An arginine in a surface loop is the most distinctive residue of this site on a DUF4440 domain-containing protein from Rhizobium. It offers a binder both a positive charge and a long stem to pack against, and it lies just beyond an alanine-rich helix. The binder was a nanobody, numbered here sequentially along its chain rather than by an antibody scheme. Nothing was measured at the bench: all structures and effects on binding are a model's predictions.

Target sequence: MTVEYELLEAERALYDAMVRKDIGALEGILHSDLIFVHSTALVEDRPAYLASVAANRYRYESIVPRPGGITRAYGDFALMSAEVDMNATLHVQVVLGWVREASRWLLVLRHAARIP

Starting nanobody: QVQLQESGGGLVQAGGSLRLSCAASGTTGRINGMGWYRQAPGKEREFVATITSNGRTFYADSVKGRFTISRDNAKNTVYLQMNSLKPEDTAVYYCAVYVDSPYDKYMSEEYWGQGTQVTVSS

A model of the two together, with the target as the first chain:
Amino acid sequence: MTVEYELLEAERALYDAMVRKDIGALEGILHSDLIFVHSTALVEDRPAYLASVAANRYRYESIVPRPGGITRAYGDFALMSAEVDMNATLHVQVVLGWVREASRWLLVLRHAARIP
Amino acid sequence: QVQLQESGGGLVQAGGSLRLSCAASGTTGRINGMGWYRQAPGKEREFVATITSNGRTFYADSVKGRFTISRDNAKNTVYLQMNSLKPEDTAVYYCAVYVDSPYDKYMSEEYWGQGTQVTVSS
């Protein structure tokens, strides 16, 4: 399985966990040093983001990456960039940063910016 | 206009208990969740506990087993029972409420109480 395929599977698992608000799954995906930047410019670390998801602060109905994204791997670090449709109507550019620790890809960065 | 009425803070000896409450009124949308955060002097505000409208709870590791969050949906009120209090629990405790927004299909509207002081003496 290629690194690109592993990262695509990690991305899929992340978005599924977000939509399902699966805190246990998120705890296995999110790195302790997480920087999560919402399309509104709100910034959260890992404990704050988990708390917000648990409180139903965000409406996650669907999170669908568009084709044609970019993956760049640098050993145990990787960047992914794609356009994503959230809840069918919110169009965002997303950058994900991943680090590999103990053979698992953990999310250290999610940054979203609204596309007009 | 959403208003949050917090109560129950005070001074207590280590090992003691306090019960905080926060009543929300004037909401124009569905409350998605309610919670408690705290801020000690010189530190950033940190998460304590949350509860959703369907009763799902989540706790910070530092309070798990000592604090219990609960709610009364009919009164839109959230409670925090704090047992086995420690000096490191000393902080201003803030109630937070997340309400469906008519303006944003992704983010809830976030409302904060004024804070209530909890002081735990050694």
């Amino acid at each position: 399985m290629t690194v690109e395929y592993e990262l695509l599977e990690a991305e899929r698992a992340l978005y599924d966990a977000m939509v399902r608000k699966d805190i246990g799954a998120l705890e296995g995906i999110l790195h302790s040093d997480l920087i999560f930047v919402h399309s509104t410019a709100l910034v959260e670390d890992r404990p704050a983001y988990l708390a917000s998801v648990a409180a139903n602060r965000y409406r996650y109905e669907s999170i669908v990456p568009r084709p044609g994204g970019i993956t760049r791997a640098y050993g145990d670090f990787a960047l992914m960039s794609a356009e994503v449709d959230m809840n069918a109507t919110l169009h965002v550019q997303v950058v994900l940063g991943w680090v590999r620790e103990a053979s698992r890809w953990l999310l250290v960065l999610r940054h979203a910016a609204r596309i007009p | 206009q959403v208003q949050l009425q917090e109560s129950g803070g005070g001074l207590v000896q280590a090992g003691g208990s306090l019960r905080l409450s926060c009543a929300a009124s004037g909401t124009t949308g569905r409350i998605n969740g309610m919670g408690w955060y705290r801020q000690a002097p010189g530190k950033e505000r940190e998460f304590v506990a949350t509860i959703t409208s369907n009763g799902r709870t989540f706790y910070a590791d530092s309070v798990k087993g000592r604090f219990t969050i609960s709610r009364d949906n009919a009164k839109n009120t959230v409670y925090l029972q704090m047992n086995s209090l420690k000096p490191e629990d000393t902080a201003v405790y803030y109630c937070a409420v997340y309400v469906d927004s008519p303006y944003d299909k992704y983010m809830s509207e976030e409302y904060w109480g004024q804070g209530t002081q909890v002081t735990v003496s050694s």

In the starting complex, the nanobody's F47, T50, T52 and F58 covered the target helix around A51, A54 and A55. Its CDR3 ran along the target loop that follows, with Y98, S108 and E110 meeting the arginine, R57. Each mutant carried one mutation and was compared with the parent sequence, meaning the best design up to that point.

## Mutant 1: position 98

Changing Y to S at position 98, in CDR3, was predicted to destabilize the complex severely. The tyrosine had packed against the target's A55 and R57, where helix gives way to loop, and the mutant had no reliable binding pose. Serine keeps a hydroxyl but lacks the ring, so the broad packing surface was probably what mattered.

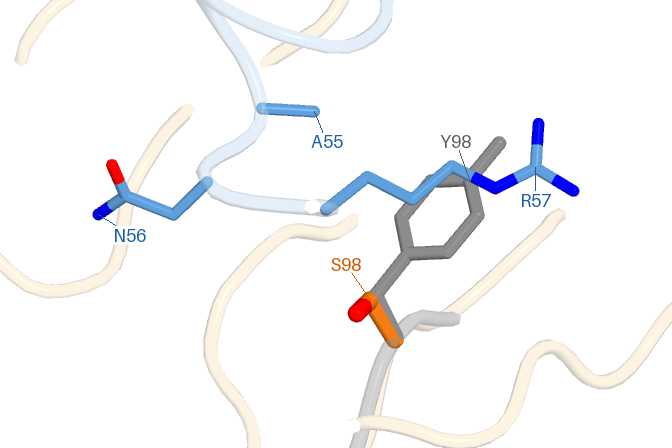
Y to S at position 98 near target A55, N56 and R57, with the old side chain gray, the new one orange and target residues blue. Dashes in these pictures mark polar contacts in a single prediction; some don't hold up in repeat predictions, and the text doesn't count them.

## Mutant 2: position 105

With K to R at position 105, predicted binding was essentially unchanged, and the parent sequence stayed. Both CDR3 residues made hydrogen bonds involving backbone atoms with the target's R59 and N87, which may be why one long, basic side chain could stand in for another. Elsewhere, the nanobody's F58 lost its packing on target L50 and A51 without an evident net cost.

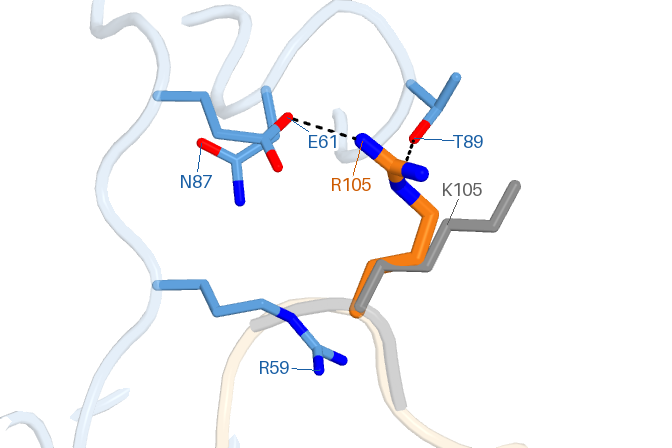
K to R at position 105, with target R59, E61, N87 and T89.

## Mutant 3: position 107

M to Q at position 107 gave a far poorer predicted binder. This CDR3 methionine had rested on the target's T40 and Y58, and with glutamine the model could not place the nanobody with confidence. The two side chains are similar in length, which points to polarity as the problem: an amide is costly to bury without hydrogen-bonding partners.

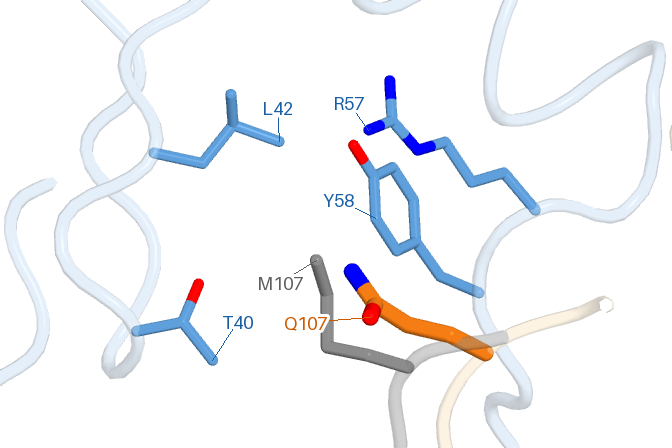
M to Q at position 107, with target T40, L42, R57 and Y58.

## Mutant 4: position 98

The mutation of Y to W at position 98 left the predicted stability of the complex about where it was, and it was not kept. Tryptophan packed on target A55 and R57 just as tyrosine had. A flat aromatic face suits both an alanine methyl group and an arginine side chain, and either ring apparently supplied enough of one. The tyrosine hydroxyl seemed dispensable.

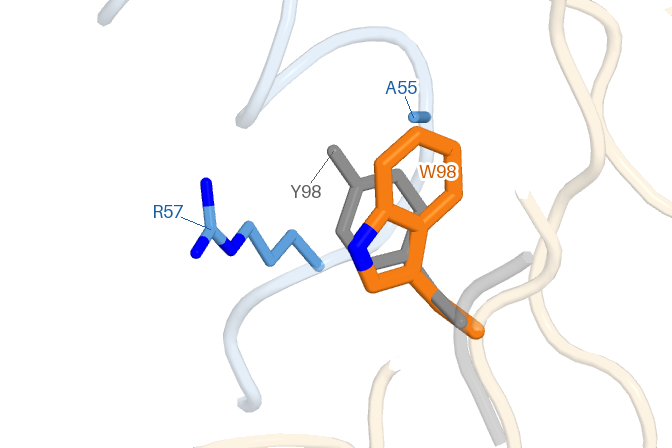
Y to W at position 98, with target A55 and R57.

## Mutant 5: position 104

Replacing D with N at position 104 was predicted to destabilize the complex greatly. The CDR3 aspartate had formed a salt bridge with target R114 and a backbone hydrogen bond with target R59, whereas the mutant settled into no dependable pose. Asparagine has nearly the same shape, so the negative charge seemed important, though not necessarily because of that particular salt bridge.

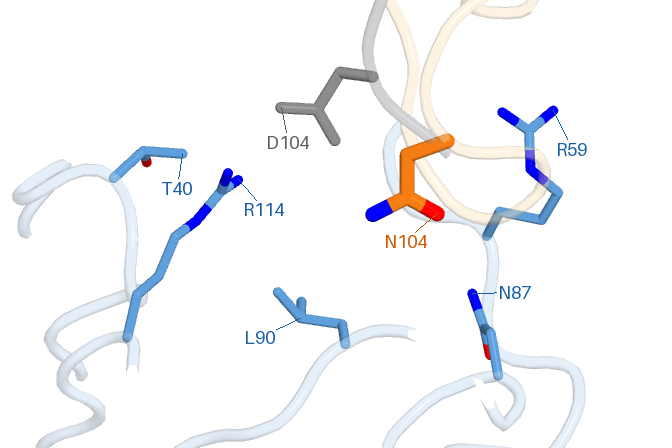
D to N at position 104, overlaid on the parent's pose, with target R59, N87 and R114.

## Mutant 6: position 52

T to V at position 52, in CDR2, made a far better predicted binder, and this mutant became the parent sequence. Threonine had packed on target A55 alone, while valine covered A54 as well. The mutation swaps a hydroxyl for a methyl group and keeps the branched shape, which plausibly suits a surface made of alanines.

The pose also shifted. In the nanobody's framework, Y37 gained a hydrogen bond to target R57, and F47 extended its packing to target P47 and A48. The nanobody's T50 left target A55, and its Y106 lost a hydrogen bond to target H38 and packing on target Y58. The benefit may therefore have come from the new seating as much as from the local contact.

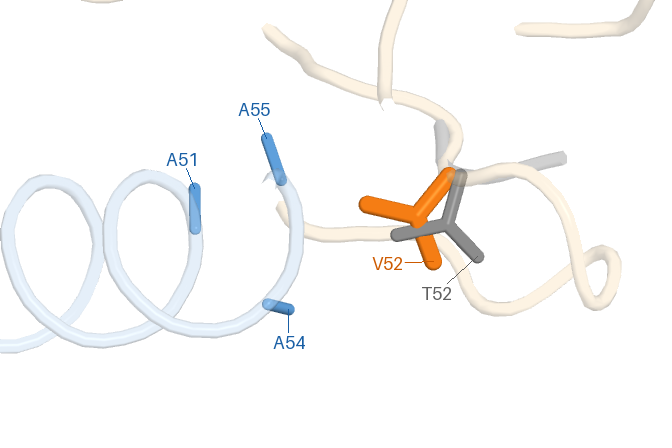
T to V at position 52, with the old binder overlaid on the new pose, beside target A51, A54 and A55.

## Mutant 7: position 98

On the new parent sequence, Y to G at position 98 was predicted to be strongly destabilizing. The ring had still been lying against target A55 and R57, and without it no convincing pose emerged. Glycine removes the whole side chain and loosens the backbone. Given the earlier result with serine, lost packing was the simpler explanation.

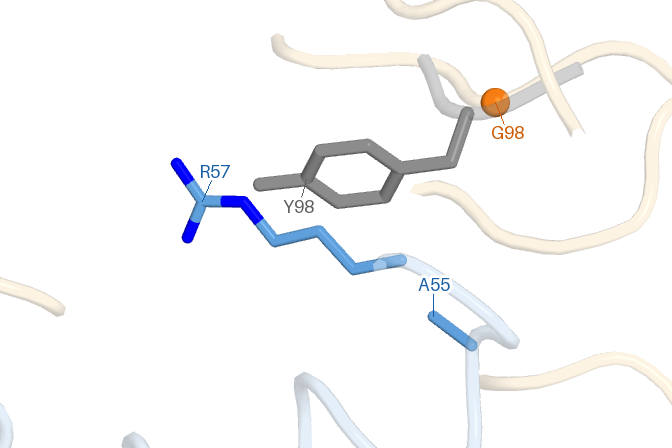
Y to G at position 98, overlaid on the parent's pose, with target A55 and R57.

## Mutant 8: position 52

A much poorer predicted binder resulted from V to S at position 52. Where valine had packed on target A54 and A55, serine only grazed A54 and N56. The pose moved, and the recently gained contacts of the nanobody's Y37 and F47 disappeared. New hydrogen bonds from its N32 and R56, to target N56 and K21 respectively, did not compensate. Of the residues seen here, the most hydrophobic did best, consistent with the alanines needing nonpolar cover.

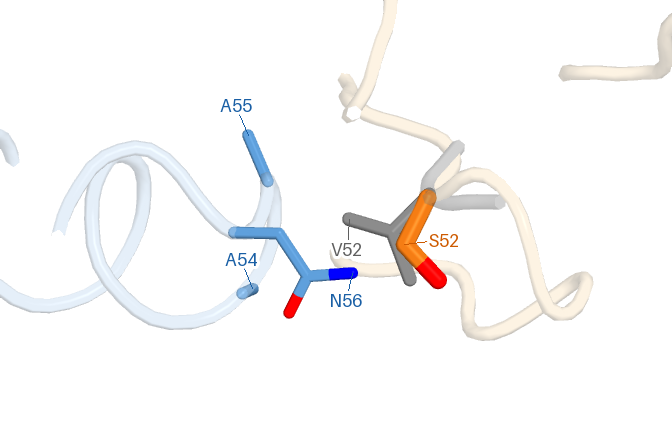
V to S at position 52, with the old binder overlaid on the new pose, beside target A54, A55 and N56.

## Mutant 9: position 58

F to S at position 58, in CDR2, was predicted to destabilize the complex by a wide margin. The phenylalanine had spanned a hydrophobic patch formed by the target's I23, L50, A51 and A54, of which serine barely reached A54. The nanobody shifted, losing the bond from Y37 to target R57 and the packing of F47 on target P47. A small polar residue presumably could not anchor it on this patch.

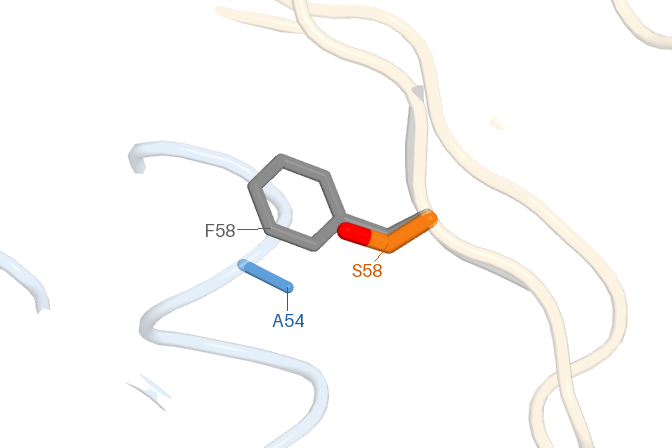
F to S at position 58, with the old binder overlaid on the new pose, beside target A54.

## Mutant 10: position 108

The mutant with S to E at position 108 was a far poorer predicted binder. This CDR3 serine had fitted closely along the target loop, hydrogen bonding to the backbone of N56, pairing backbones with R57, packing on R57 and hydrogen bonding to R59. Glutamate yielded no trustworthy pose. Although an acid might seem suited to the nearby arginines, a larger, charged side chain probably disrupted the close approach of the two chains.

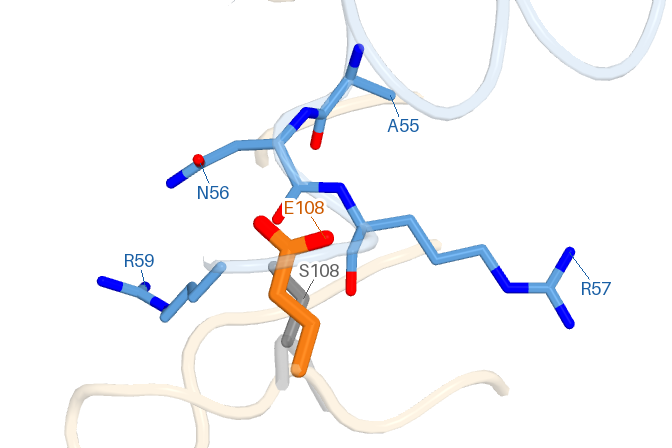
S to E at position 108, with target A55, N56, R57 and R59.

## Mutant 11: position 58

Changing F to L at position 58 was predicted to destabilize the complex heavily. Leucine held on to target L50 and A54 but missed I23 and A51. The pose shifted and the nanobody's G33 paired backbones with target A55, but its Y37 let go of target R57 and its F47 left target P47 and A48. Hydrophobicity alone appeared insufficient without the reach and flatness of the ring.

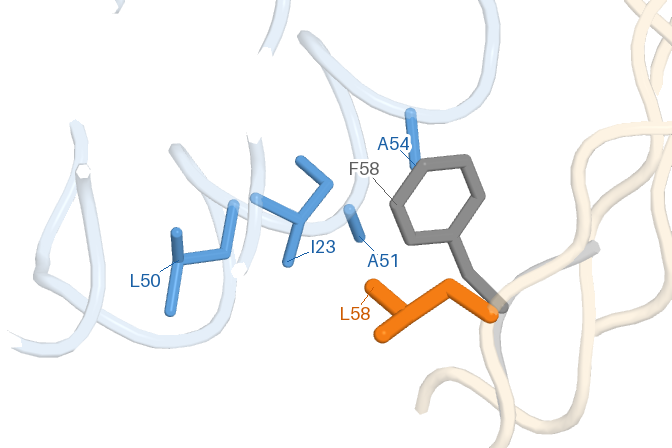
F to L at position 58, with the old binder overlaid on the new pose, beside target I23, L50, A51 and A54.

## Mutant 12: position 100

D to E at position 100, in CDR3, was predicted to stabilize the complex, and the mutation was carried into the parent sequence. The aspartate had formed a salt bridge with target R59 in the starting design, but by now it only brushed N56 and R59. Glutamate made no consistent contact with the target, so direct contacts did not explain the gain.

Nearby residues did change partners. The nanobody's Y106 gained a backbone hydrogen bond to target K21, M107 packed on target R57, and S108 bonded to the backbone of target A55, while N32 came off target N56. The longer side chain may have acted indirectly, by changing how CDR3 lay.

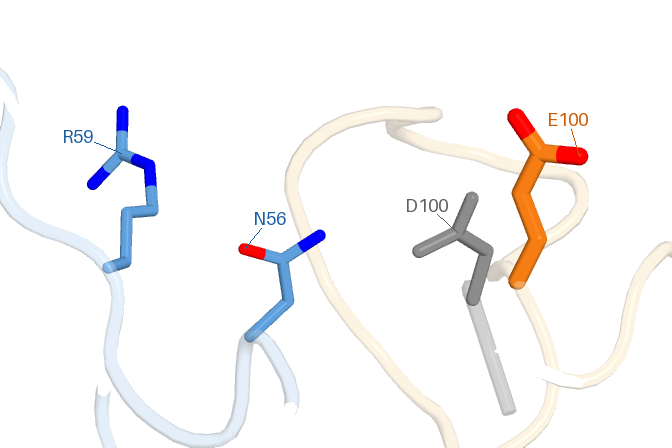
D to E at position 100, with target N56 and R59.

## Mutant 13: position 59

Y to H at position 59 made neither a better nor a poorer predicted binder, and tyrosine was retained. Both versions of this CDR2 residue only skimmed the target's P47. Although it neighbors F58 in the nanobody, it sat at the rim of the interface, where a smaller, more polar ring probably had little to gain or lose.

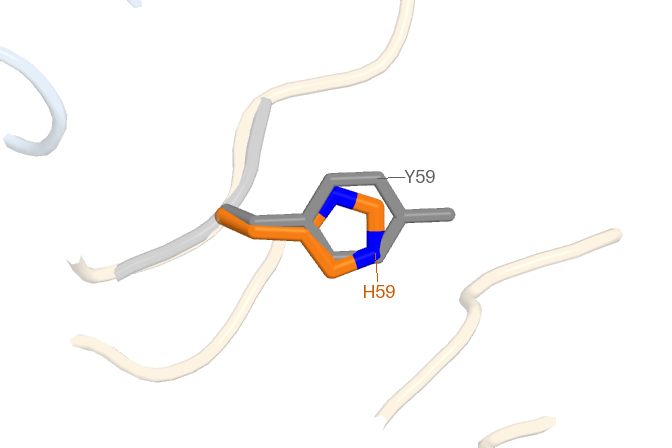
Y to H at position 59, with no target residue near enough to be drawn.

## Mutant 14: position 104

With D to T at position 104, the complex was predicted to be far less stable. In the current parent sequence, the aspartate no longer paired with target R114 and instead lay near the like charge of target E61. Removing that charge might have been expected to help, yet threonine left the pose unresolved. The interface contacts did not account for this.

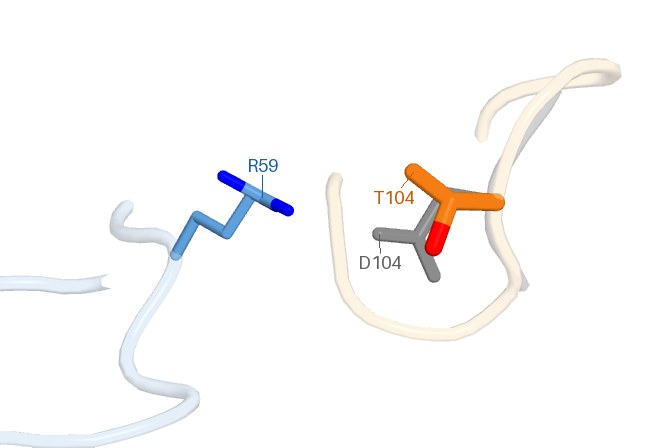
D to T at position 104, overlaid on the parent's pose, with target R59.

## Mutant 15: position 58

Predicted binding fell steeply with F to M at position 58. The ring's packing on target I23, L50, A51 and A54 gave way to a complex with no well-defined pose. Methionine is nonpolar and long, but it is also narrow and flexible, and it probably could not cover the patch as a rigid ring did.

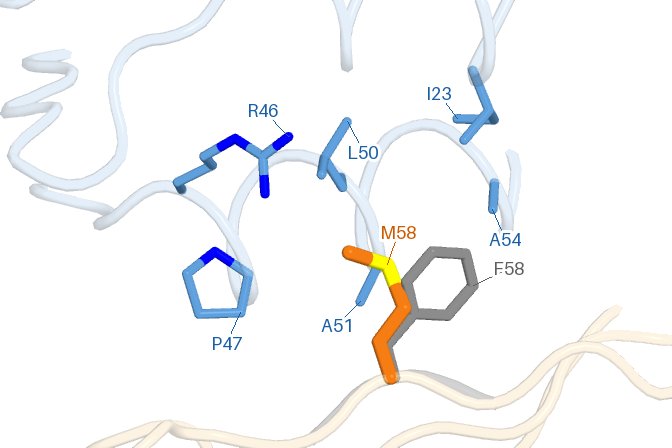
F to M at position 58, overlaid on the parent's pose, with target I23, L50, A51 and A54.

## Mutant 16: position 108

S to D at position 108 produced a much poorer predicted binder. Serine had hydrogen bonded to the backbone of target A55 and paired backbones with N56. Aspartate sat farther along the target loop, pairing with and packing on R57 and forming a salt bridge with R59. The nanobody's K105 also gained a salt bridge, with target E61.

Meanwhile, the nanobody's Y37 lost target R57, F58 lost target I23, and Y98 lost target A55. The new charge pairs apparently did not repay those losses. As with glutamate, the position seemed to prefer a small, neutral residue.

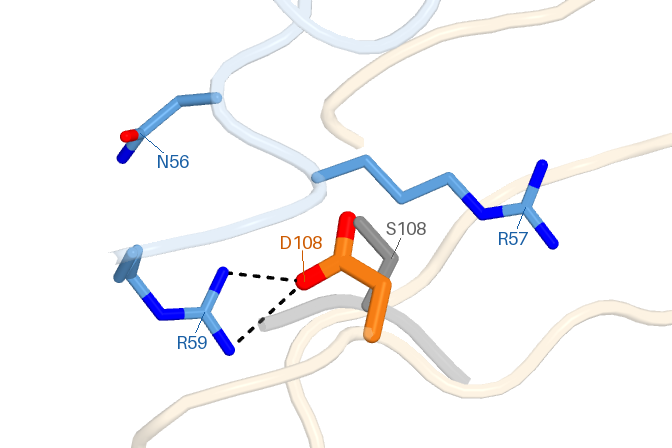
S to D at position 108, with the old binder overlaid on the new pose, beside target N56, R57 and R59.

## Mutant 17: position 58

The mutation of F to V at position 58 was predicted to destabilize the complex sharply. No credible pose remained, whereas phenylalanine had stretched from target I23 across L50, A51 and A54. Valine had suited the alanines opposite nanobody position 52, but it was probably too short for this wider patch.

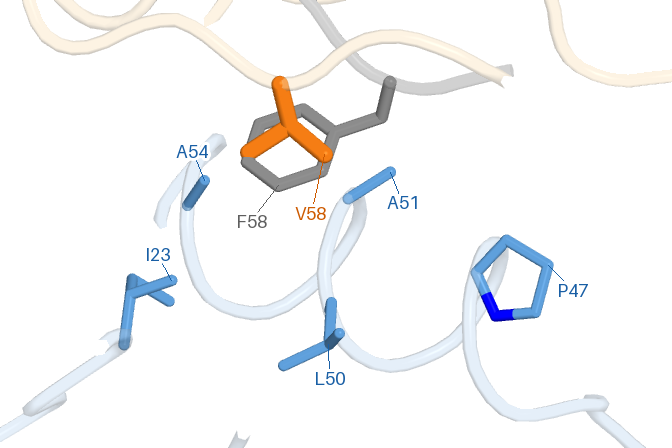
F to V at position 58, with target I23, P47, L50, A51 and A54.

## Mutant 18: position 98

Y to D at position 98 gave a far poorer predicted binder. The tyrosine had packed on target A55 and R57, and although aspartate could in principle pair with the arginine, the model found no secure pose. Together with serine, glycine and tryptophan, this suggested that the position needed a broad ring more than a complementary charge.

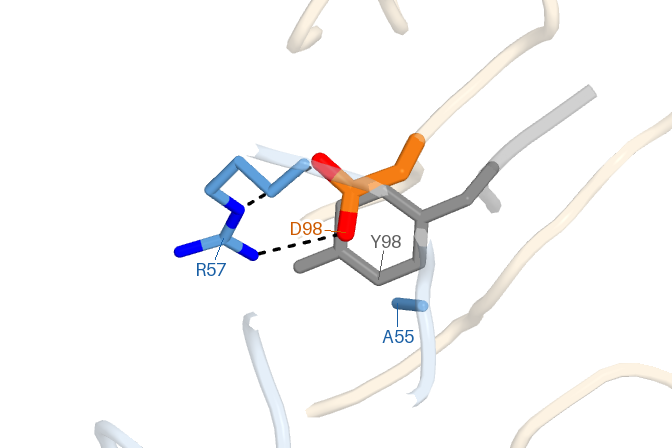
Y to D at position 98, with target A55 and R57.

## Mutant 19: position 104

Tried again on the current parent sequence, D to N at position 104 was predicted to destabilize the complex severely. The aspartate's only notable relation to the target was its nearness to E61, yet the neutral amide left the nanobody without a reliable pose. Aspartate thus mattered with or without the salt bridge to target R114. It may have helped shape CDR3, but the contacts could not show this.

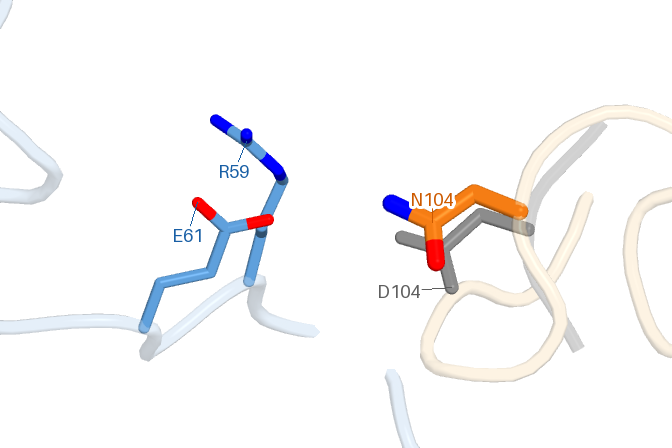
D to N at position 104, overlaid on the parent's pose, with target R59 and E61.

## What the target wants

The best design carried two mutations, T to V at position 52 and D to E at position 100. It was a far better predicted binder than the starting nanobody, and its interface was modelled with confidence.

Final nanobody: QVQLQESGGGLVQAGGSLRLSCAASGTTGRINGMGWYRQAPGKEREFVATIVSNGRTFYADSVKGRFTISRDNAKNTVYLQMNSLKPEDTAVYYCAVYVESPYDKYMSEEYWGQGTQVTVSS

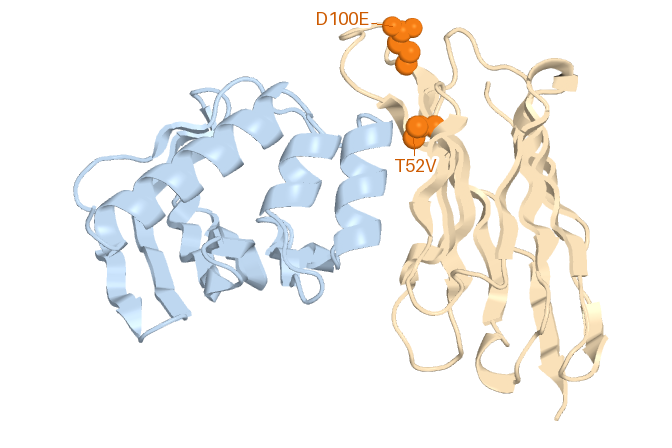
The whole final complex, with the target pale blue, the nanobody pale orange and the side chains that differ from the start as orange spheres.

On the helical part of the target, the predictions favored well-fitted nonpolar cover. That meant phenylalanine at nanobody position 58, over target I23, L50, A51 and A54, and valine at position 52, over target A54 and A55. The nanobody's F47 continued this cover across target P47, A48 and A51, and its R56 formed a salt bridge with target E27, though neither was mutated.

Along the target loop, the interface centered on R57, which took a hydrogen bond from the nanobody's Y37, a salt bridge from E110, and packing from Y98 and M107. The predictions favored a large aromatic residue at position 98, methionine over glutamine at 107, and a small, neutral serine at 108, close to the target's backbone. They also favored glutamate at 100 and aspartate at 104, for reasons the direct contacts left unexplained. Nanobody positions 59 and 105 each tolerated the conservative mutation tried.

The predictions argued against removing the rings at nanobody positions 58 and 98, putting polar residues at 52 or 107, neutralizing 104, or placing an acid at 108. Despite the arginines in this site, trading a close fit for a possible salt bridge gave poorer predicted binders.